Our target is a DNA-binding protein from Actinomycetota: MAKKSPAKIKKLAAEAKRIAAANREEKRAANSTPHGNDSSDLERYESVDGTWREIGLSAPARRALIDEGLFELSDLRKMSLAALKELHGMGPNAVRILVAEMKRADLTFRK

Our starting design is a minibinder of 90 residues: SGLKEDLIDFIKLYVKDGEISEEDEERMVEILEKYRDTDFEKIWNELGNFIEEEMNRAEENGDSDKLEIYDMAWDIFKKIIKAYEEEAEQ

Here is the predicted structure of the unmutated complex.
Amino acid sequence: MAKKSPAKIKKLAAEAKRIAAANREEKRAANSTPHGNDSSDLERYESVDGTWREIGLSAPARRALIDEGLFELSDLRKMSLAALKELHGMGPNAVRILVAEMKRADLTFRK
Amino acid sequence: SGLKEDLIDFIKLYVKDGEISEEDEERMVEILEKYRDTDFEKIWNELGNFIEEEMNRAEENGDSDKLEIYDMAWDIFKKIIKAYEEEAEQ
Repeated sequence: MAKKSPAKIKKLAAEAKRIAAANREEKRAANSTPHGNDSSDLERYESVDGTWREIGLSAPARRALIDEGLFELSDLRKMSLAALKELHGMGPNAVRILVAEMKRADLTFRK
Repeated sequence: SGLKEDLIDFIKLYVKDGEISEEDEERMVEILEKYRDTDFEKIWNELGNFIEEEMNRAEENGDSDKLEIYDMAWDIFKKIIKAYEEEAEQ
């Protein structure tokens, strides 16, 4: 039975890195003809991320939650802890903060 | 090769491309060398804490390029750590 190998993951990771670099280059080229929303992306997160800022989450963690449609602590009942840890941008400090805040509020993650 | 060697090799790709600084490389290598290849939780926590701190600093400085690069790098490092952890559980 074939097993997922770390070497295969390394290859996929190198490809993902190249794709991300190409996307950054494309964004820079697009800034010469802006769509009018580069600064509005920052303003969009800032307009709805107040709960997450107040409890001390980093920007990537706040954006991960907003992108999942989670705007307040009680919304985390829709998500398992395992799924939270796998979100893009979710770091160990953010997870620790969210677990502590859920316990403080007497809320539980999804099973 | 093992988990630490693969993580270090991948960090070096970011440094070669000018996306992660040599100073940050040195700090991440120092973190990794404190642990064994099987210390998955400790590596996850300490490497992740370092990267998270750098992303917070990038946000404070308005350095959106660094923020995006380090965010993606951490996502990749999580996948590599998970692959080794899953292999060890078999």

Let's look at the site. One part is a target helix running from about P6 to R24, where small alanines lie among the basic side chains of K10, K17 and R24. Binder helices 1 and 4 rest against it. The other part takes in the target's P60 and its stretch from K85 to A94, including a loop with accessible backbone, and faces binder helices 3 and 4.

Every structure and every effect on binding here is computed, not measured. At each step we make a mutation in the best design so far, the incumbent, and compare the two.

## Step 1: E59->D

We begin with E59->D, which is predicted to enhance affinity. In binder helix 3, the glutamate lies against target A59 and forms a salt bridge with target R62. Aspartate keeps the charge on a shorter arm, and only grazes target A59 and R63.

Meanwhile, hydrogen bonds appear from binder N49 to the backbone of target N93, and from binder N56 to target S58, and binder W74 meets target P92. Perhaps the shorter side chain lets helix 3 settle more closely. We carry D59 forward.

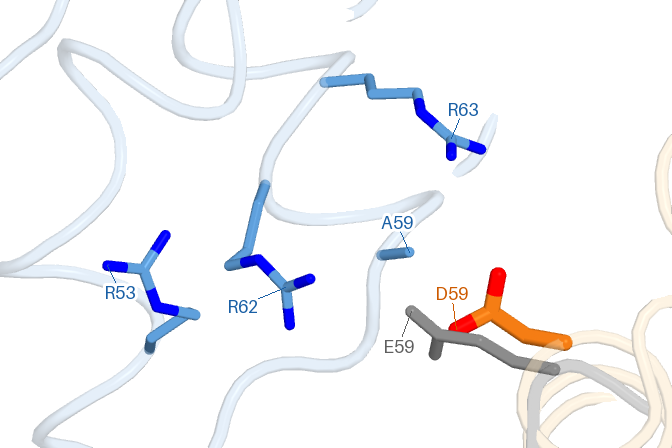
E59->D, with the old side chain in gray, the new one in orange, and target R53, A59, R62 and R63 in blue. Here and below, any dashes link polar atoms that lie close in one sampled model; the discussion ignores those that don't recur across predictions.

## Step 2: N49->V

With N49->V, the prediction is that the binder may well hold the target less avidly. Valine has no amide to continue the hydrogen bond from helix 3 to the backbone of target N93, and merely brushes target P92 and N93. The binder also shifts, and its D6 loses the salt bridge to target K10. The incumbent stays.

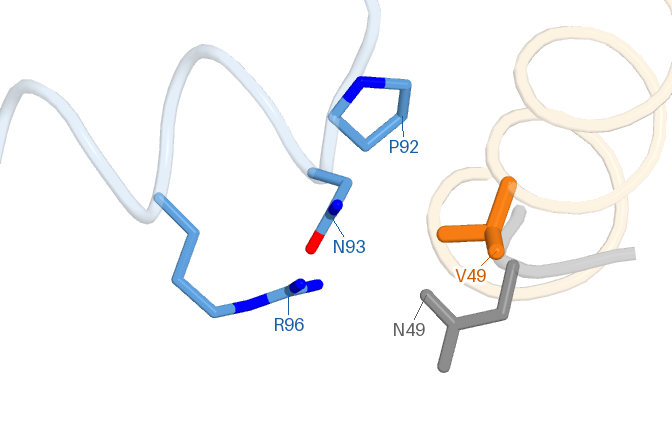
N49->V beside target P92, N93 and R96.

## Step 3: Y14->F

In silico, Y14->F should lower affinity sharply. This tyrosine in binder helix 1 rests against target K17. Phenylalanine lacks only the hydroxyl, yet the variant cannot be placed on the target with confidence. The hydroxyl may matter, but the contacts do not tell us why. We keep Y14.

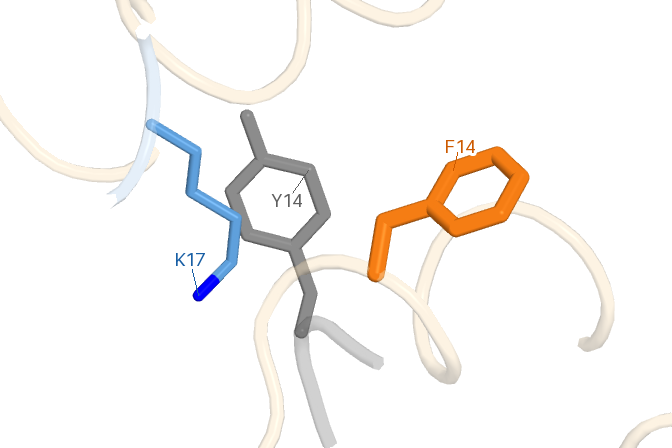
Y14->F, laid onto the incumbent's pose, with target K17.

## Step 4: N56->T

Next is N56->T, computed to be strongly affinity-reducing. From binder helix 3, asparagine makes a hydrogen bond to target S58; with threonine, no reliable arrangement of the complex emerges. Threonine is polar too, but it is shorter and branches near the backbone, so it may be unable to reach the same partner. N56 remains.

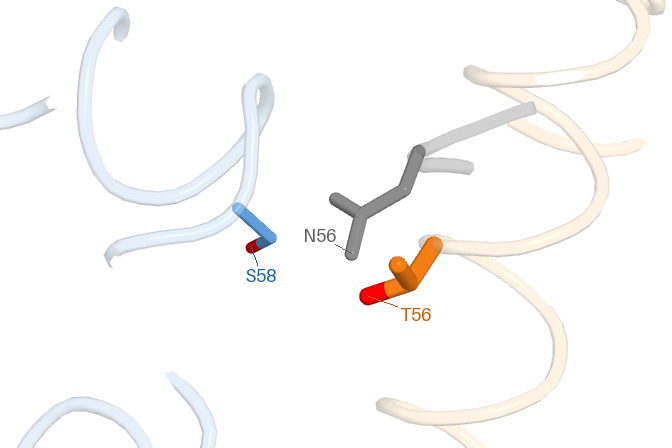
N56->T opposite target S58.

## Step 5: E52->F

With E52->F, the modelled binder may well bind far less avidly. This glutamate in helix 3 lies against target G91 and N93 and hydrogen-bonds to the backbone of target N93 and A94. Those residues sit at the start of a helix, where free backbone NH groups typically welcome a carboxylate. A phenyl ring cannot play that role, which may be why the variant finds no convincing placement. We set it aside.

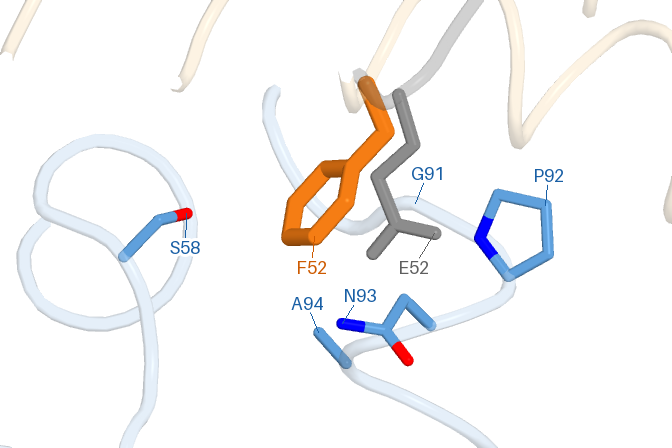
E52->F with target S58 and G91 through A94.

## Step 6: E52->N

In silico, E52->N should greatly weaken binding. Asparagine can form hydrogen bonds, but it is neutral and shorter than glutamate, and the binder's position becomes uncertain. Polarity alone seems insufficient to hold the backbone of target N93 and A94. The incumbent stands.

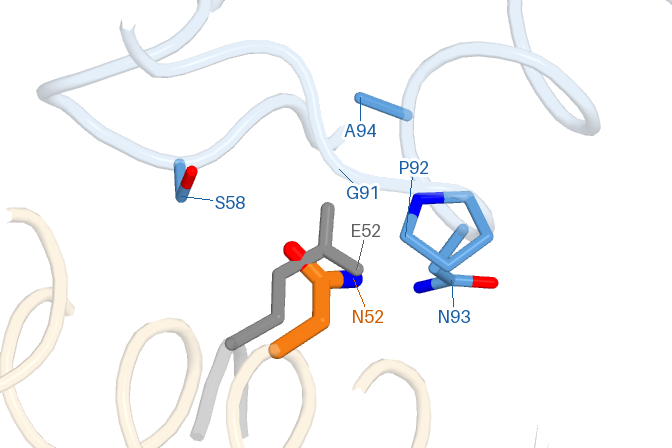
E52->N near target G91, P92, N93 and A94.

## Step 7: E52->S

For E52->S, the predicted verdict is a large loss of affinity. Serine offers a hydroxyl on a very short arm, and again we get no trustworthy complex. Taken together, phenylalanine, asparagine and serine suggest that this patch of target backbone needs glutamate's reach, its charge, or both. We retain E52.

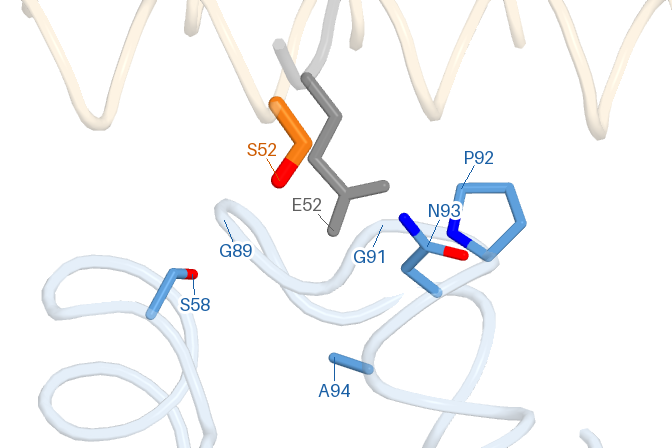
E52->S with target S58, G89 and G91 through A94.

## Step 8: F10->I

With F10->I, the binder is expected to bind much more avidly. The phenylalanine in binder helix 1 lies across target K10, A13 and A14, whereas isoleucine touches only K10. Next door, however, binder D9 now leans on target K10 and forms a salt bridge with it, and binder D59 comes against target P60.

Some contacts go, including that between binder M55 and target P60. A plausible reading is that the ring is too bulky here, and that a smaller hydrophobic side chain lets its neighbours engage. The incumbent now carries I10 and D59.

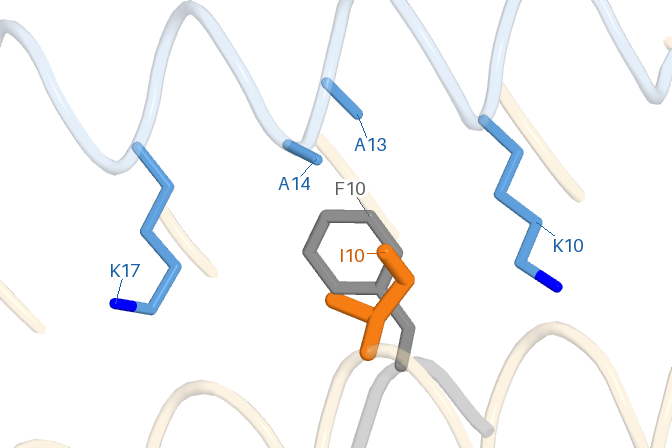
F10->I facing target K10, A13, A14 and K17.

## Step 9: N56->D

In silico, N56->D should cut affinity steeply. Aspartate has nearly the shape of the asparagine that bonds to target S58, yet it leaves us without a dependable structure. It adds a negative charge and cannot donate a hydrogen bond from its side chain. Recalling threonine, we can infer that both length and a neutral amide matter here. N56 stays.

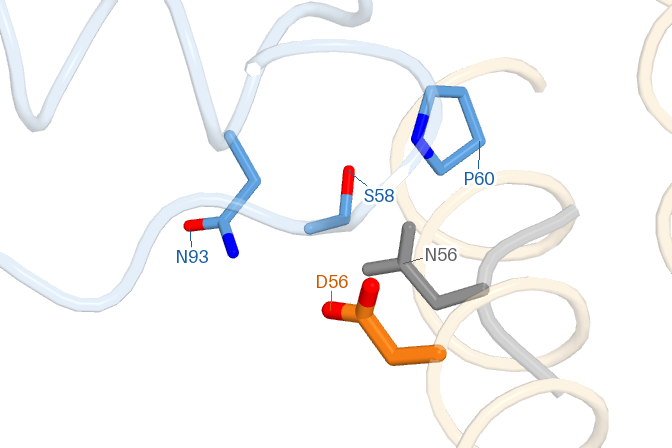
N56->D among target S58, P60 and N93.

## Step 10: K78->Y

The mutation K78->Y is modelled as severely affinity-reducing. In the incumbent, this lysine reaches from helix 4 to hydrogen-bond with the backbone of target K85. A flexible, positive side chain suits the carbonyls exposed at a helix end, and a rigid aromatic ring probably suits them poorly. The variant has no well-defined placement in which to check that, and we keep the lysine.

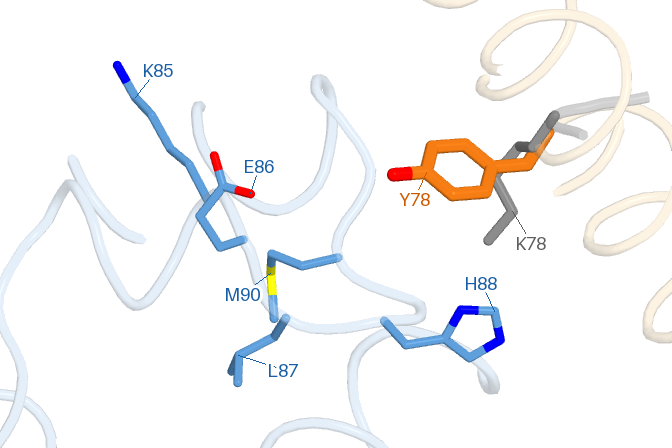
K78->Y alongside target K85 through H88 and M90.

## Step 11: M72->D

With M72->D, binding may well be weaker, according to the prediction. Methionine, in binder helix 4, covers target A16, K17 and A20. Aspartate still touches target A20, and gains a salt bridge to target R24 and a hydrogen bond to target H88.

That sounds attractive, but a carboxylate must shed water to enter an interface. The new bonds probably do not repay that cost and the lost hydrophobic cover. We stay with M72.

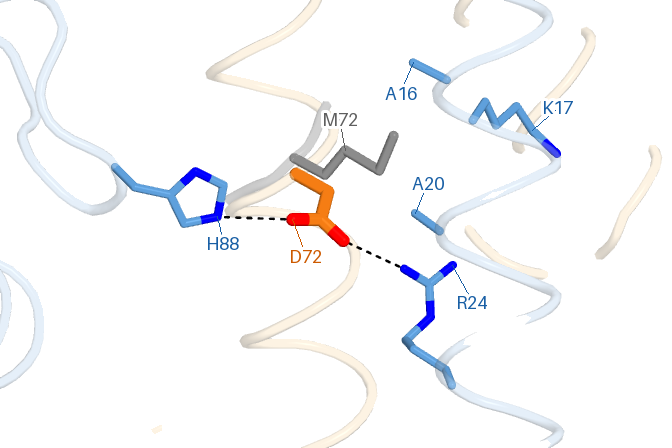
M72->D with target A16, K17, A20, R24 and H88.

## Step 12: E87->F

In silico, E87->F should reduce affinity by a wide margin. The glutamate, near the end of binder helix 4, sits against target P6. Aromatic rings often pair well with proline, but this variant cannot be positioned reliably. Losing a negative charge near the target's lysine-rich N-terminus might contribute, though the contacts show no salt bridge there. E87 is retained.

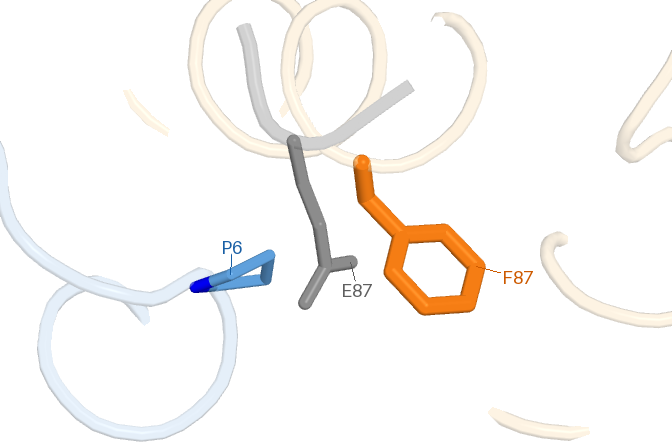
E87->F, laid onto the incumbent's pose, beside target P6.

## Step 13: D9->E

Now D9->E, whose computed effect is a large drop in affinity. In binder helix 1, either acid lies against target K10 and forms a salt bridge with it. The differences are over in helix 4: binder I80 replaces A83 against target I9, and binder E87 leaves target P6. These modest changes do not readily explain so large an effect. We keep D9.

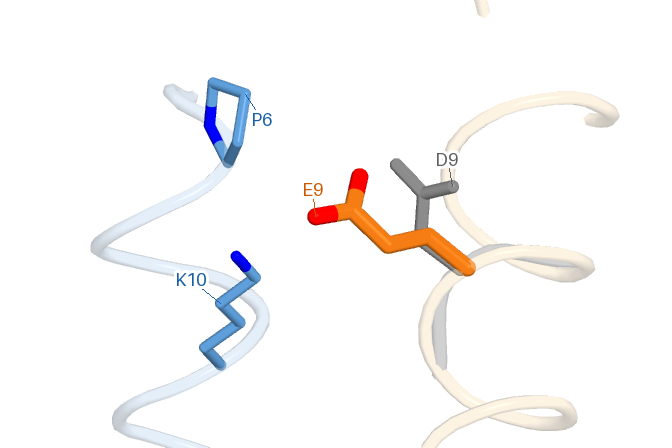
D9->E, with the old binder laid onto the new pose, near target P6 and K10.

## Step 14: N49->V

With N49->V, this time in the incumbent carrying I10, the binder is predicted to bind far less avidly. Valine rests on target P92, but the hydrogen bond to the backbone of target N93 is gone. The binder moves, separating its I10 from target K10 and its E87 from target P6. Since it moves in both backgrounds, the asparagine may help fix its orientation. N49 stays.

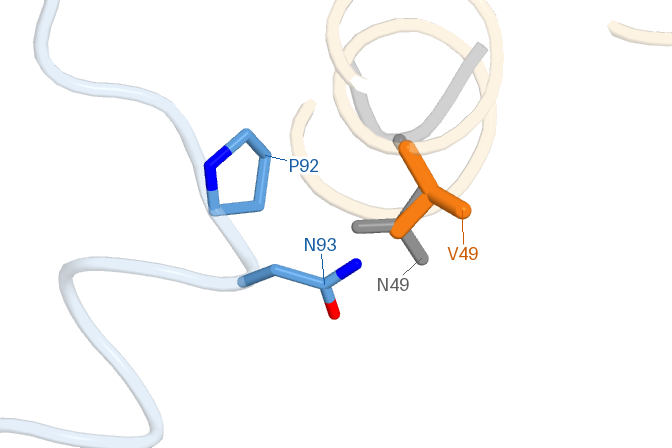
N49->V next to target P92 and N93.

## Step 15: D71->A

In silico, D71->A should raise affinity for the target. The aspartate in binder helix 4 lies against target H88 and hydrogen-bonds both to it and to the backbone of target G89. Alanine scarcely reaches that histidine.

But look at the neighbours. Binder D75 takes up a hydrogen bond to target H88, binder W74 bonds to the backbone of target M90, and binder M55 meets target G89. Removing the carboxylate may spare the cost of burying a charge while other residues satisfy the loop. A71 joins I10 and D59 in the incumbent.

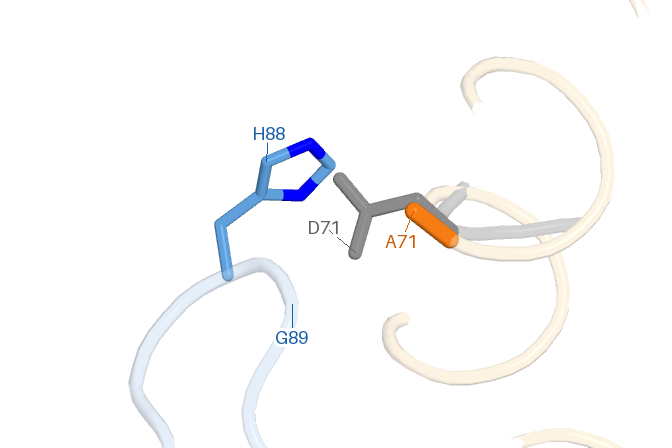
D71->A opposite target H88 and G89.

## Step 16: A71->M

We classify A71->M as roughly affinity-neutral in the prediction. Where alanine hardly makes contact, methionine lies against target H88 and G89, and binder W44 picks up target P92 and V95. The extra contact brings no clear benefit, which suggests that losing the charge matters more here than side-chain size. The incumbent keeps A71.

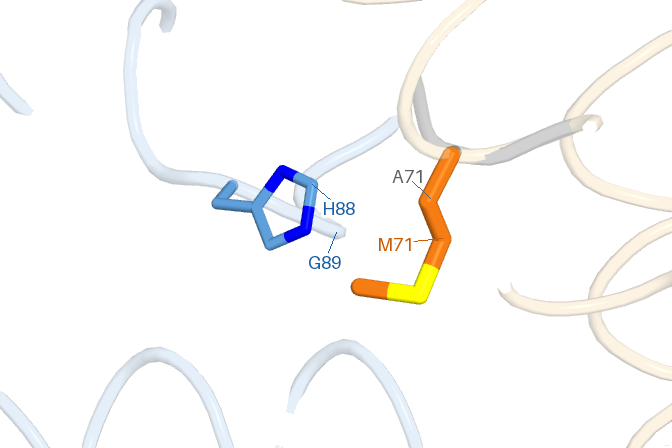
A71->M beside target H88 and G89.

## Step 17: L13->M

With L13->M, the modelled binder may well bind just as before. Leucine in helix 1 rests on target K17, and methionine reaches target A14 as well. However, binder M72 loses touch with target A16 and K17, so gain and loss may cancel. We keep L13.

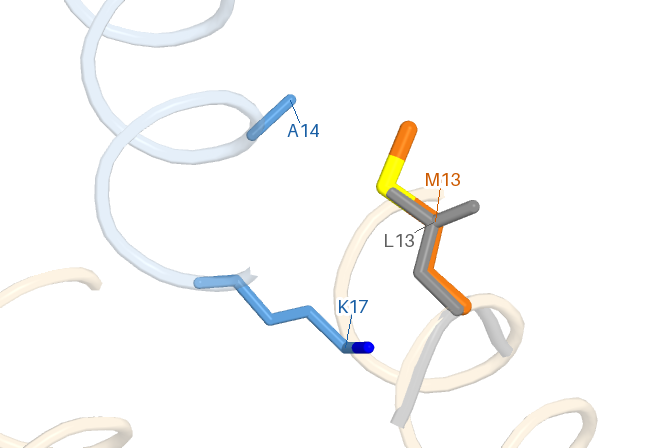
L13->M with target A14 and K17.

## Step 18: E87->L

In silico, E87->L should lower affinity drastically. Glutamate sits on target P6, but leucine lands on target L12 in a displaced complex, and binder D6 and D9 lose contacts with target K10. As with phenylalanine, a hydrophobic replacement fares poorly, perhaps because the acid helps align helix 4 with this basic end of the target. The incumbent holds.

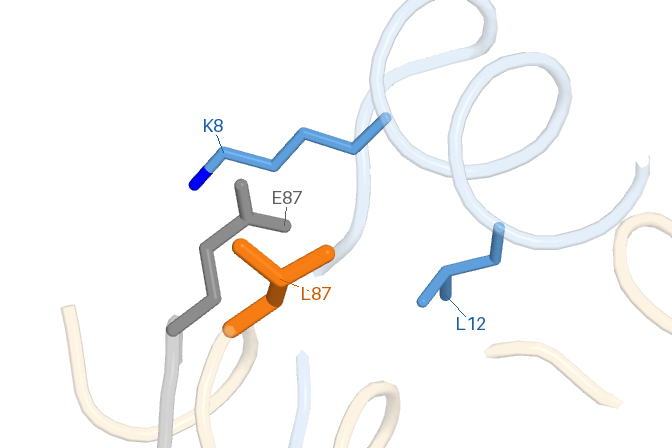
E87->L, with the old binder laid onto the new pose, near target K8 and L12.

## What this target wants

Our best design combines F10->I, E59->D and D71->A, and is predicted to bind far better than the start, with a confidently modelled interface. Here is its sequence: SGLKEDLIDIIKLYVKDGEISEEDEERMVEILEKYRDTDFEKIWNELGNFIEEEMNRADENGDSDKLEIYAMAWDIFKKIIKAYEEEAEQ

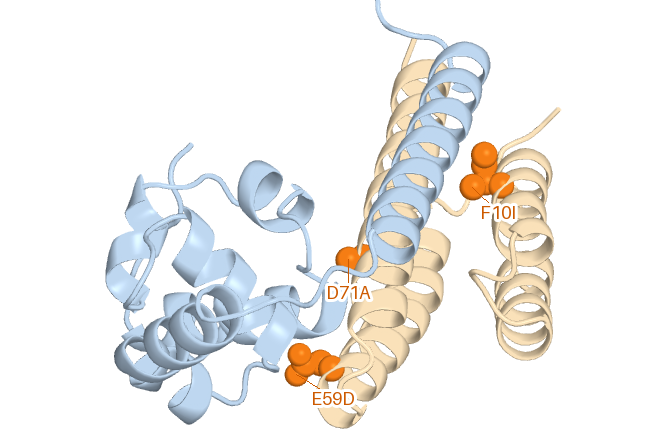
The whole final complex, with the target in pale blue, the binder in pale orange, and the side chains that differ from the start as orange spheres.

Along the target's basic helix, the predictions favor hydrophobic side chains bordered by acids. Binder D6 and D9 pair with target K10, while binder D17 and E19 pair with target K17. The binder does best with isoleucine at 10, tyrosine at 14, methionine at 72 and glutamate at 87, and accepts leucine or methionine at 13.

Across the rest of the site, they favor polar groups of particular lengths. Binder E52 and N49 meet the backbone around target N93, binder N56 meets target S58, and binder K78 meets the backbone of target K85 and L87. Binder position 59 prefers the shorter acid, which ends up paired with target R63, and position 71 prefers alanine or methionine to aspartate.

The predictions argue against acids at binder positions 56, 71 and 72, hydrophobic replacements at 49, 52 and 87, and the aromatic rings examined at 10 and 78. They also caution us about mutations that look conservative: an extra methylene on binder D9, or a missing hydroxyl on Y14, is enough for a large computed loss.